# Designing a nanobody against an ABM domain-containing protein

The target, an ABM domain-containing protein from Pseudomonadota: MWAVTRSIKFQNKLAKEAIINALKSRSKDMFQDGDMIIRAFTNVTENSIEIFHLFKNKEYVNKQRAGWTNQFWQDIREMGGTVSFTEGECEVEYSPRIDLKDFSKIE

The starting nanobody, numbered sequentially along its chain: QVQLQESGGGTVQPGGSLKLSCSAAPELFKRLKVMGWFRQAPGQEREFVAGIVLRYDFTYYADSVKGRFTISRDNAMNAVYLQMNSVKAEDTAVYYCAAAPKLGVFGLAEGFDYWGQGTQVTVSS

Folding the sequences together gives this model.
């Protein structure tokens, strides 16, 4: 699995809200067609978030980066935000109360 | 010379609906990244109402209008719209269309370079 974590600081709460709403409006497509497995939003401060993305593998991430998503992060910077990210191969541990077969069937 | 033109203002009853339009000159519209609406009631400062980032159709709203107003755009008409539903007396104001060729800081009038002349919306029985 491949994880991408983005740290975003916004100039104001309105920009933070607009960007989160935009990301959530695309969630169905990202989970169904974009091969996103997990997305988590961490409210770090009033004007900042961390966004964790888990993908099946790096190929799916690279496919999306070849188009729309690279411009999207550049536009966030133009809105006065700061965007950084880390990524890598991700090994996931699961709670014993989670049905792990649901995750293993993502192809 | 008029770069942005508002229309659709008028009188509406409380709880009613009204749709505002803002068209941009074609050459301006090609360069715009953001459009939005501000309003000014008598004796008050101009306040942000709604905005849209044209590349992504990101919409954002002032708390006072969330769930009641919807901003949208029409590329064929070089226009944005403000659908005003469940209007209240407090929505009475002159509504201004605003636009910028840059994204800037959201919700601030300083982030917008172009302004319309305004259209009056009056909510009364």

All structures here are computed, and every verdict on binding is a prediction from a modelled interface rather than a measurement.

## The CDR2 aromatics

Step 1. Up, down or flat: how does F58P affect binding?

Prediction: Flat. In the binder's CDR2, Phe58 rests against target Ile19, Ala22 and Phe72, whereas proline reaches Ala18 and Ala22. A smaller nonpolar residue seems tolerable. The starting design remains the reference, the best so far, on which each step builds.

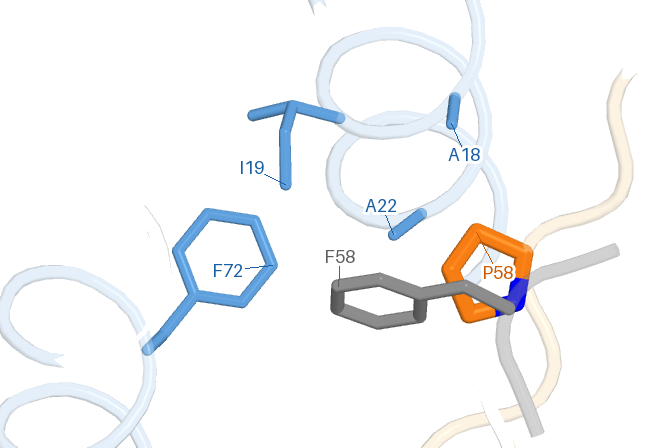
F58P, with the old side chain gray, the new one orange, and target Ala18, Ile19, Ala22 and Phe72 blue. Only one of the repeated predictions is pictured each time, with dashes for its possible hydrogen bonds; the text goes by what most predictions agree on, which may be fewer bonds.

Step 2. What is the binding consequence of Y60W?

Prediction: Decline. The binder's Tyr60 lies against target Leu14 and Ala18. Tryptophan may be too bulky there, although the variant yields no reliable model to confirm this.

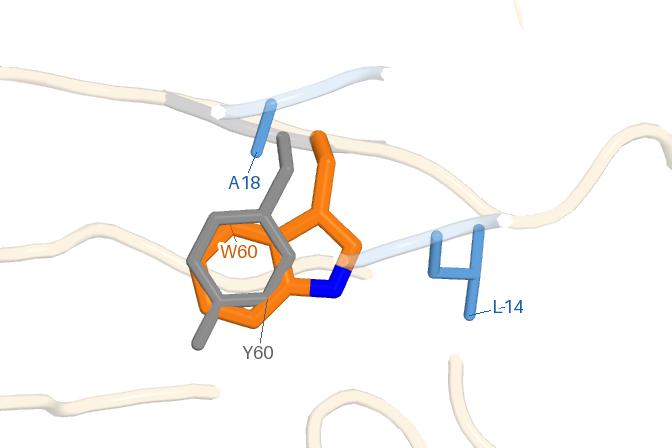
Y60W beside target Leu14 and Ala18.

## CDR3 and position 58

Step 3. Which binds more strongly, F106Y or the reference?

Prediction: The reference. Phe106, in the binder's CDR3, contacts target Leu14, Ala15, Ala18 and Met79, and its backbone hydrogen-bonds to Asn12. The variant cannot be placed with confidence, but an added hydroxyl plausibly suits this greasy patch poorly.

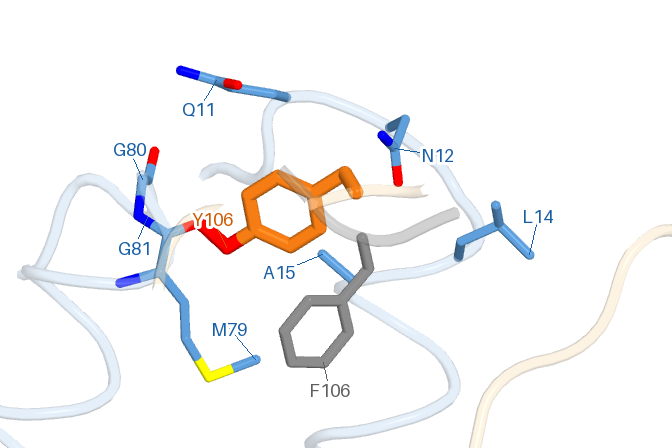
F106Y with target Asn12, Leu14, Ala15 and Met79.

Step 4. What happens to affinity when F58V/G107L is introduced?

Prediction: It falls. Valine shrinks the binder's side chain facing target Phe72, while leucine adds bulk where Gly107 only grazes target Leu14. The model is uncertain, and either mutation could be responsible.

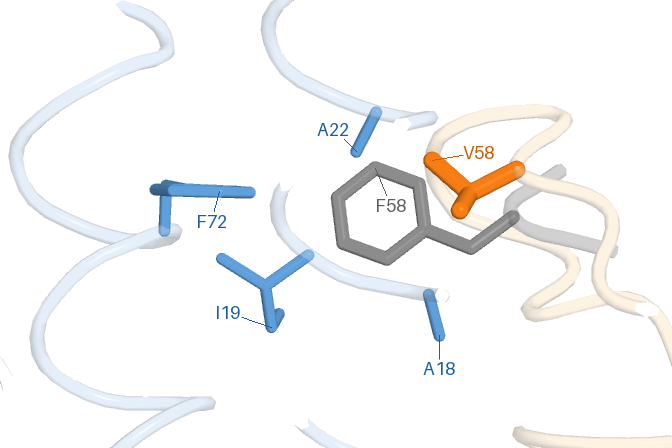
F58V with target Ala18, Ile19, Ala22 and Phe72.

Step 5. What does F58I/V105I do to binding?

Prediction: It strengthens binding, and this variant becomes the reference. The binder's Ile58 meets target Ala18 and Ala22, giving up Ile19 and Phe72, while Ile105 keeps valine's contact with target Gln11. Isoleucine may fit more snugly, but neither mutation can be credited alone.

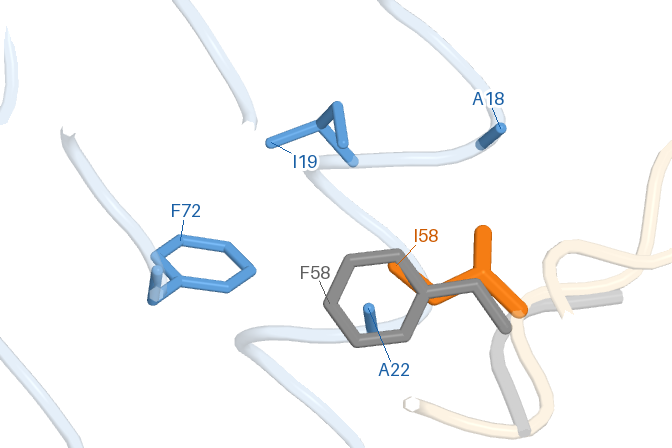
F58I with target Ala18, Ile19, Ala22 and Phe72.

Step 6. Does L103W/I105S move binding up, down or leave it flat?

Prediction: Flat, so the reference stands. The binder's Trp103 keeps leucine's contacts with target Asp75 and Met79 and adds packing and a hydrogen bond at Glu78. Ser105, however, nearly loses target Gln11. A gain and a loss may cancel.

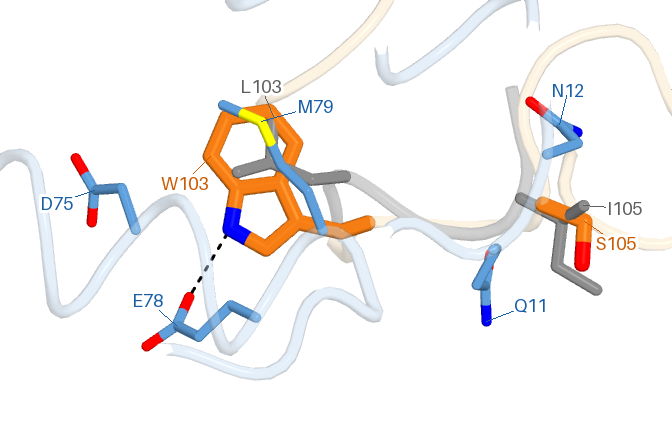
L103W/I105S with target Gln11, Asp75, Glu78 and Met79.

## Around the target's Phe72 and Met79

Step 7. What verdict describes binding after Y56D/T59N?

Prediction: Decline, and a steep one. In the binder's CDR2, Tyr56 nestles against target Trp68, Phe72 and Asp75, hydrogen-bonding to the last two, while Thr59 only brushes Ala18. No dependable model emerges. Swapping a ring for a negative charge near Asp75 is a likely cause, though T59N may contribute.

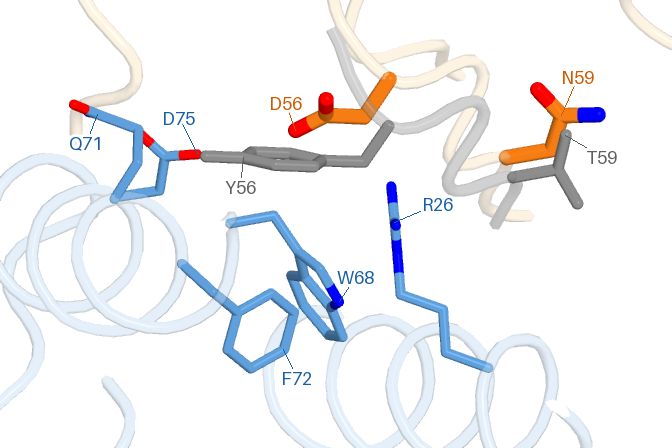
Y56D/T59N near target Trp68, Gln71, Phe72 and Asp75.

Step 8. Rank F106I against the reference: which binds more strongly?

Prediction: Neither; they look equivalent, and the binder keeps Phe106. Isoleucine retains the backbone bond to target Asn12 and the contacts with Leu14, Ala15 and Met79, losing only Ala18. A ring appears unnecessary here.

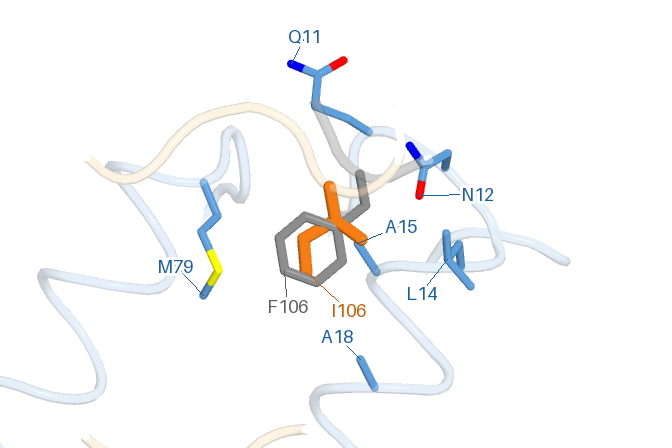
F106I with target Asn12, Leu14, Ala15, Ala18 and Met79.

Step 9. How does affinity respond to Y56F?

Prediction: It rises, giving a new reference. The binder's Phe56 gives up tyrosine's hydrogen bonds and its contact with target Asp75, but stays against Trp68 and Phe72, adds Gln71 and Arg26, and bonds to Arg26 through its backbone. The binder's Ile58 also reaches target Ile19. This aromatic corner seems to value the ring above the hydroxyl.

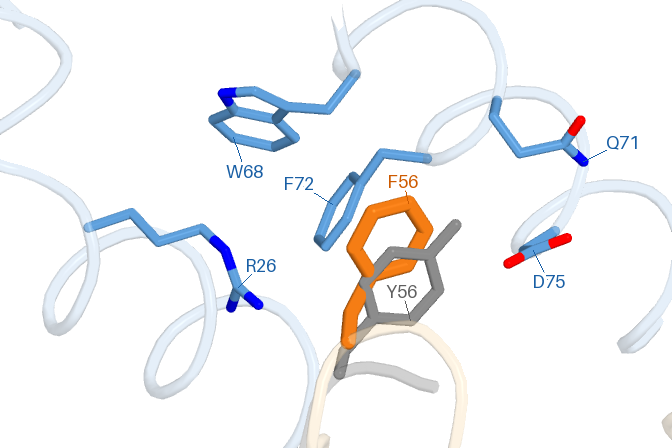
Y56F with target Arg26, Trp68, Gln71, Phe72 and Asp75.

Step 10. What does I58T do to binding?

Prediction: It weakens binding greatly. In the reference, the binder's Ile58 now touches target Ala18, Ile19, Ala22 and Phe72. Threonine loses Ile19 and Phe72 and picks up Asn21. Since proline also missed those two without penalty, polarity may matter more than reach.

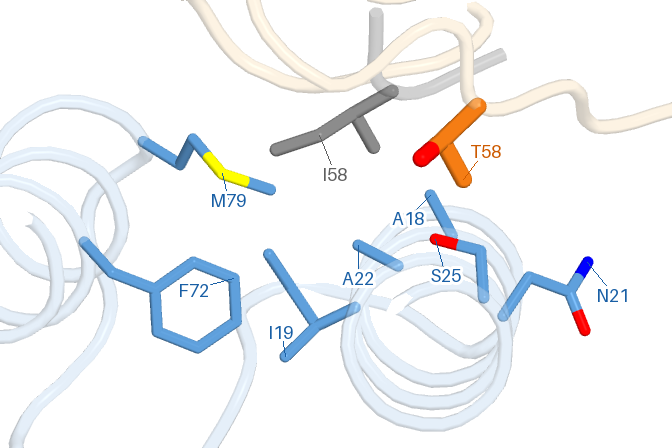
I58T with target Ala18, Ile19, Asn21, Ala22 and Phe72.

## The target's acidic patch and Leu14

Step 11. Up, down or flat: where does K33Y take binding?

Prediction: Sharply down. Lys33, in the binder's CDR1, forms a salt bridge with target Glu78. Tyrosine instead leans on Asp75 and Met79, and the binder's Leu103 loses its hold on Asp75 and Glu78. The ring probably displaces its neighbor as well as removing a complementary charge.

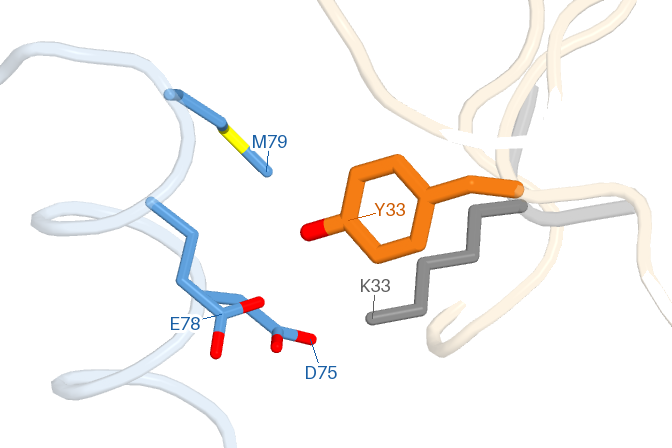
K33Y with target Asp75, Glu78 and Met79.

Step 12. What follows for binding from I58A/L103A?

Prediction: Decline, by a wide margin. The binder's Ala58 no longer reaches target Ile19 or Phe72. Ala103 keeps only Met79, losing Asp75 and Glu78, including a backbone hydrogen bond to the latter. Both sites are probably underfilled, but their shares cannot be separated.

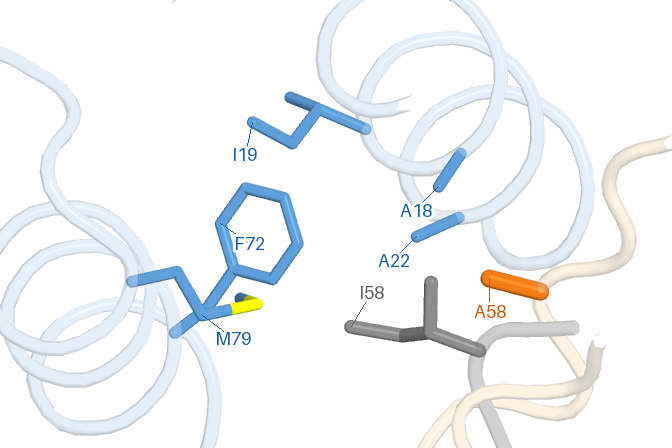
I58A with target Ala18, Ile19, Ala22 and Phe72.

Step 13. Which binds more strongly, the current reference or its Y60W variant?

Prediction: The reference, by far. Unlike tyrosine, the binder's Trp60 misses target Leu14 and scarcely meets Ala18. Three other binder residues let go too: Phe48 of Leu14, Ile105 of Gln11, and Phe106 of Asn12. The larger ring seems to pry this side of the interface open.

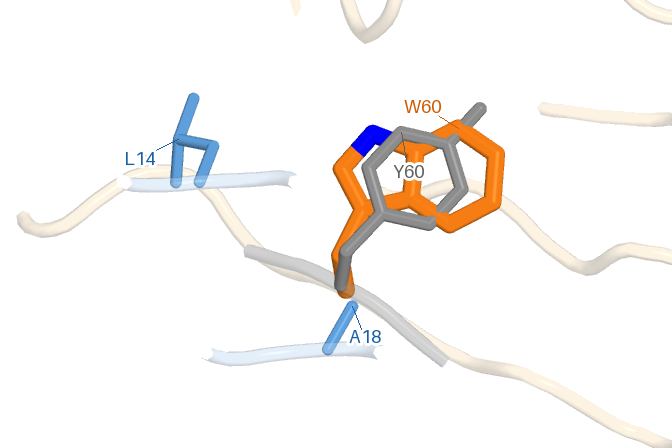
Y60W beside target Leu14 and Ala18.

Step 14. What happens to affinity with G104L?

Prediction: It holds steady, and the reference is unchanged. Like glycine, the binder's Leu104 hardly reaches target Met79. Small gains elsewhere accompany losses, including the bridge from binder Lys33 to target Glu78. That suggests the broken bridge alone does not explain K33Y.

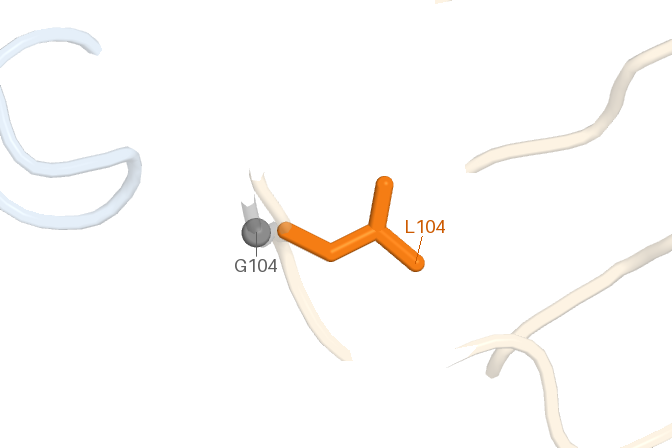
G104L, with no target residue close enough to be drawn.

## CDR2 and CDR3 side chains

Step 15. What does R55I/F106M do to binding?

Prediction: It weakens binding severely. Arg55, in the binder's CDR2, lies along target Gln71 and forms a salt bridge with Asp75, whereas isoleucine is almost out of reach of both. The binder's Met106 keeps all of phenylalanine's contacts, so suspicion falls on R55I.

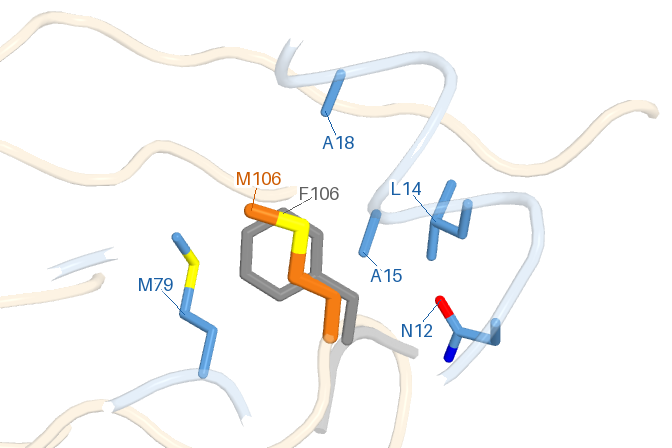
F106M with target Asn12, Leu14, Ala15, Ala18 and Met79.

Step 16. Is binding up, down or flat with I58F/G104L?

Prediction: Far down. The binder's Phe58 loses target Ala18 but extends to Ile76 and Met79, while Leu104 stays peripheral. G104L alone was neutral, which implicates I58F. Touching more residues need not mean fitting better, and the ring may crowd this site.

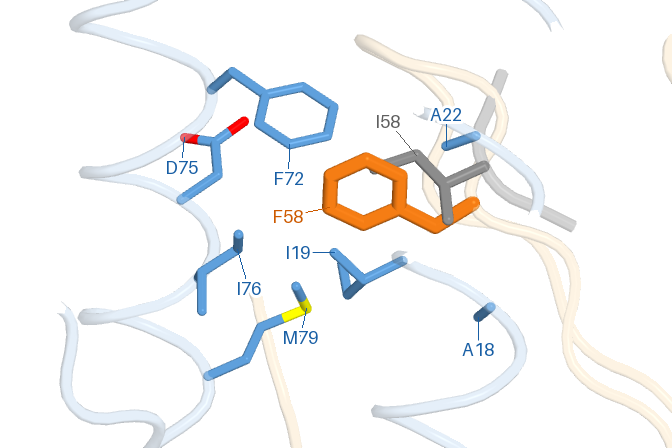
I58F with target Ala18, Ile19, Ala22, Phe72, Ile76 and Met79.

Step 17. What is the binding consequence of F106M alone?

Prediction: Improvement, and it becomes the reference. Like phenylalanine, the binder's Met106 contacts target Leu14, Ala15, Ala18 and Met79 and bonds to Asn12 through its backbone. These unchanged contacts do not explain the gain, though a flexible chain may settle in better. The result also points to R55I as the liability in step 15.

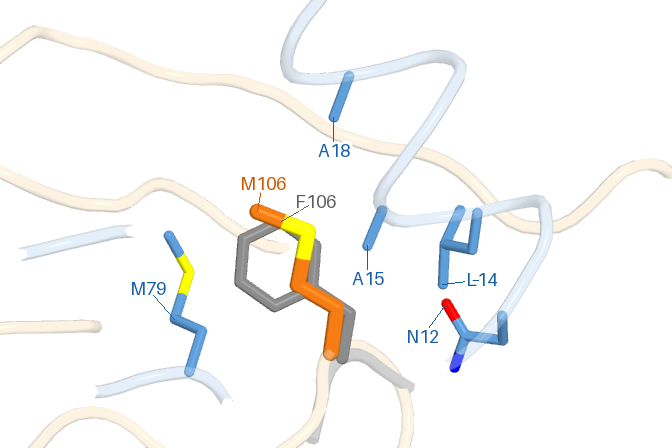
F106M with target Asn12, Leu14, Ala15, Ala18 and Met79.

## What this target wants

The best design carries Y56F/F58I/V105I/F106M. It has a confidently modelled interface and is predicted to bind far better than the start.

Its sequence: QVQLQESGGGTVQPGGSLKLSCSAAPELFKRLKVMGWFRQAPGQEREFVAGIVLRFDITYYADSVKGRFTISRDNAMNAVYLQMNSVKAEDTAVYYCAAAPKLGIMGLAEGFDYWGQGTQVTVSS

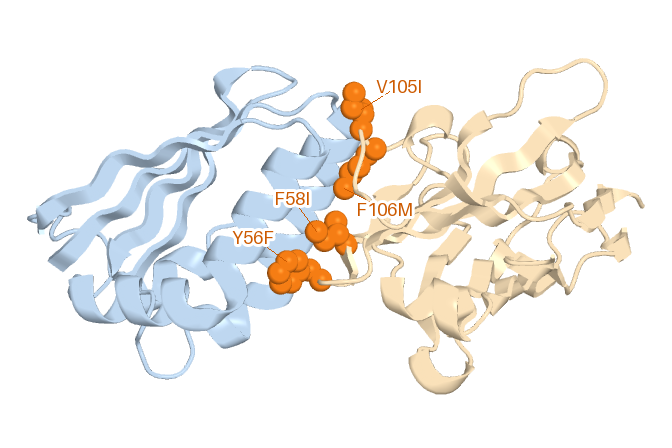
The final complex, with the target pale blue, the binder pale orange, and side chains that differ from the start as orange spheres.

The predictions favor a nonpolar core. Binder position 56 does best with phenylalanine against target Trp68, Gln71 and Phe72, and position 58 with isoleucine against Ala18, Ile19, Ala22 and Phe72. Position 106 prefers methionine on the patch around target Leu14 and Met79, although phenylalanine and isoleucine are tolerated. Tyrosine suits binder position 60, beside target Leu14 and Ala18.

Around that core, they favor keeping the binder's Arg55 and Lys33 opposite target Asp75 and Glu78, with a substantial side chain such as leucine at 103. The binder's Ile105 covers target Gln11, but its own contribution is never isolated.

They disfavor threonine or a return to phenylalanine at binder position 58, tryptophan at 60, and tyrosine at 33 or 106. Paired mutations also caution against isoleucine at 55, aspartate at 56, and trimming both 58 and 103 to alanine.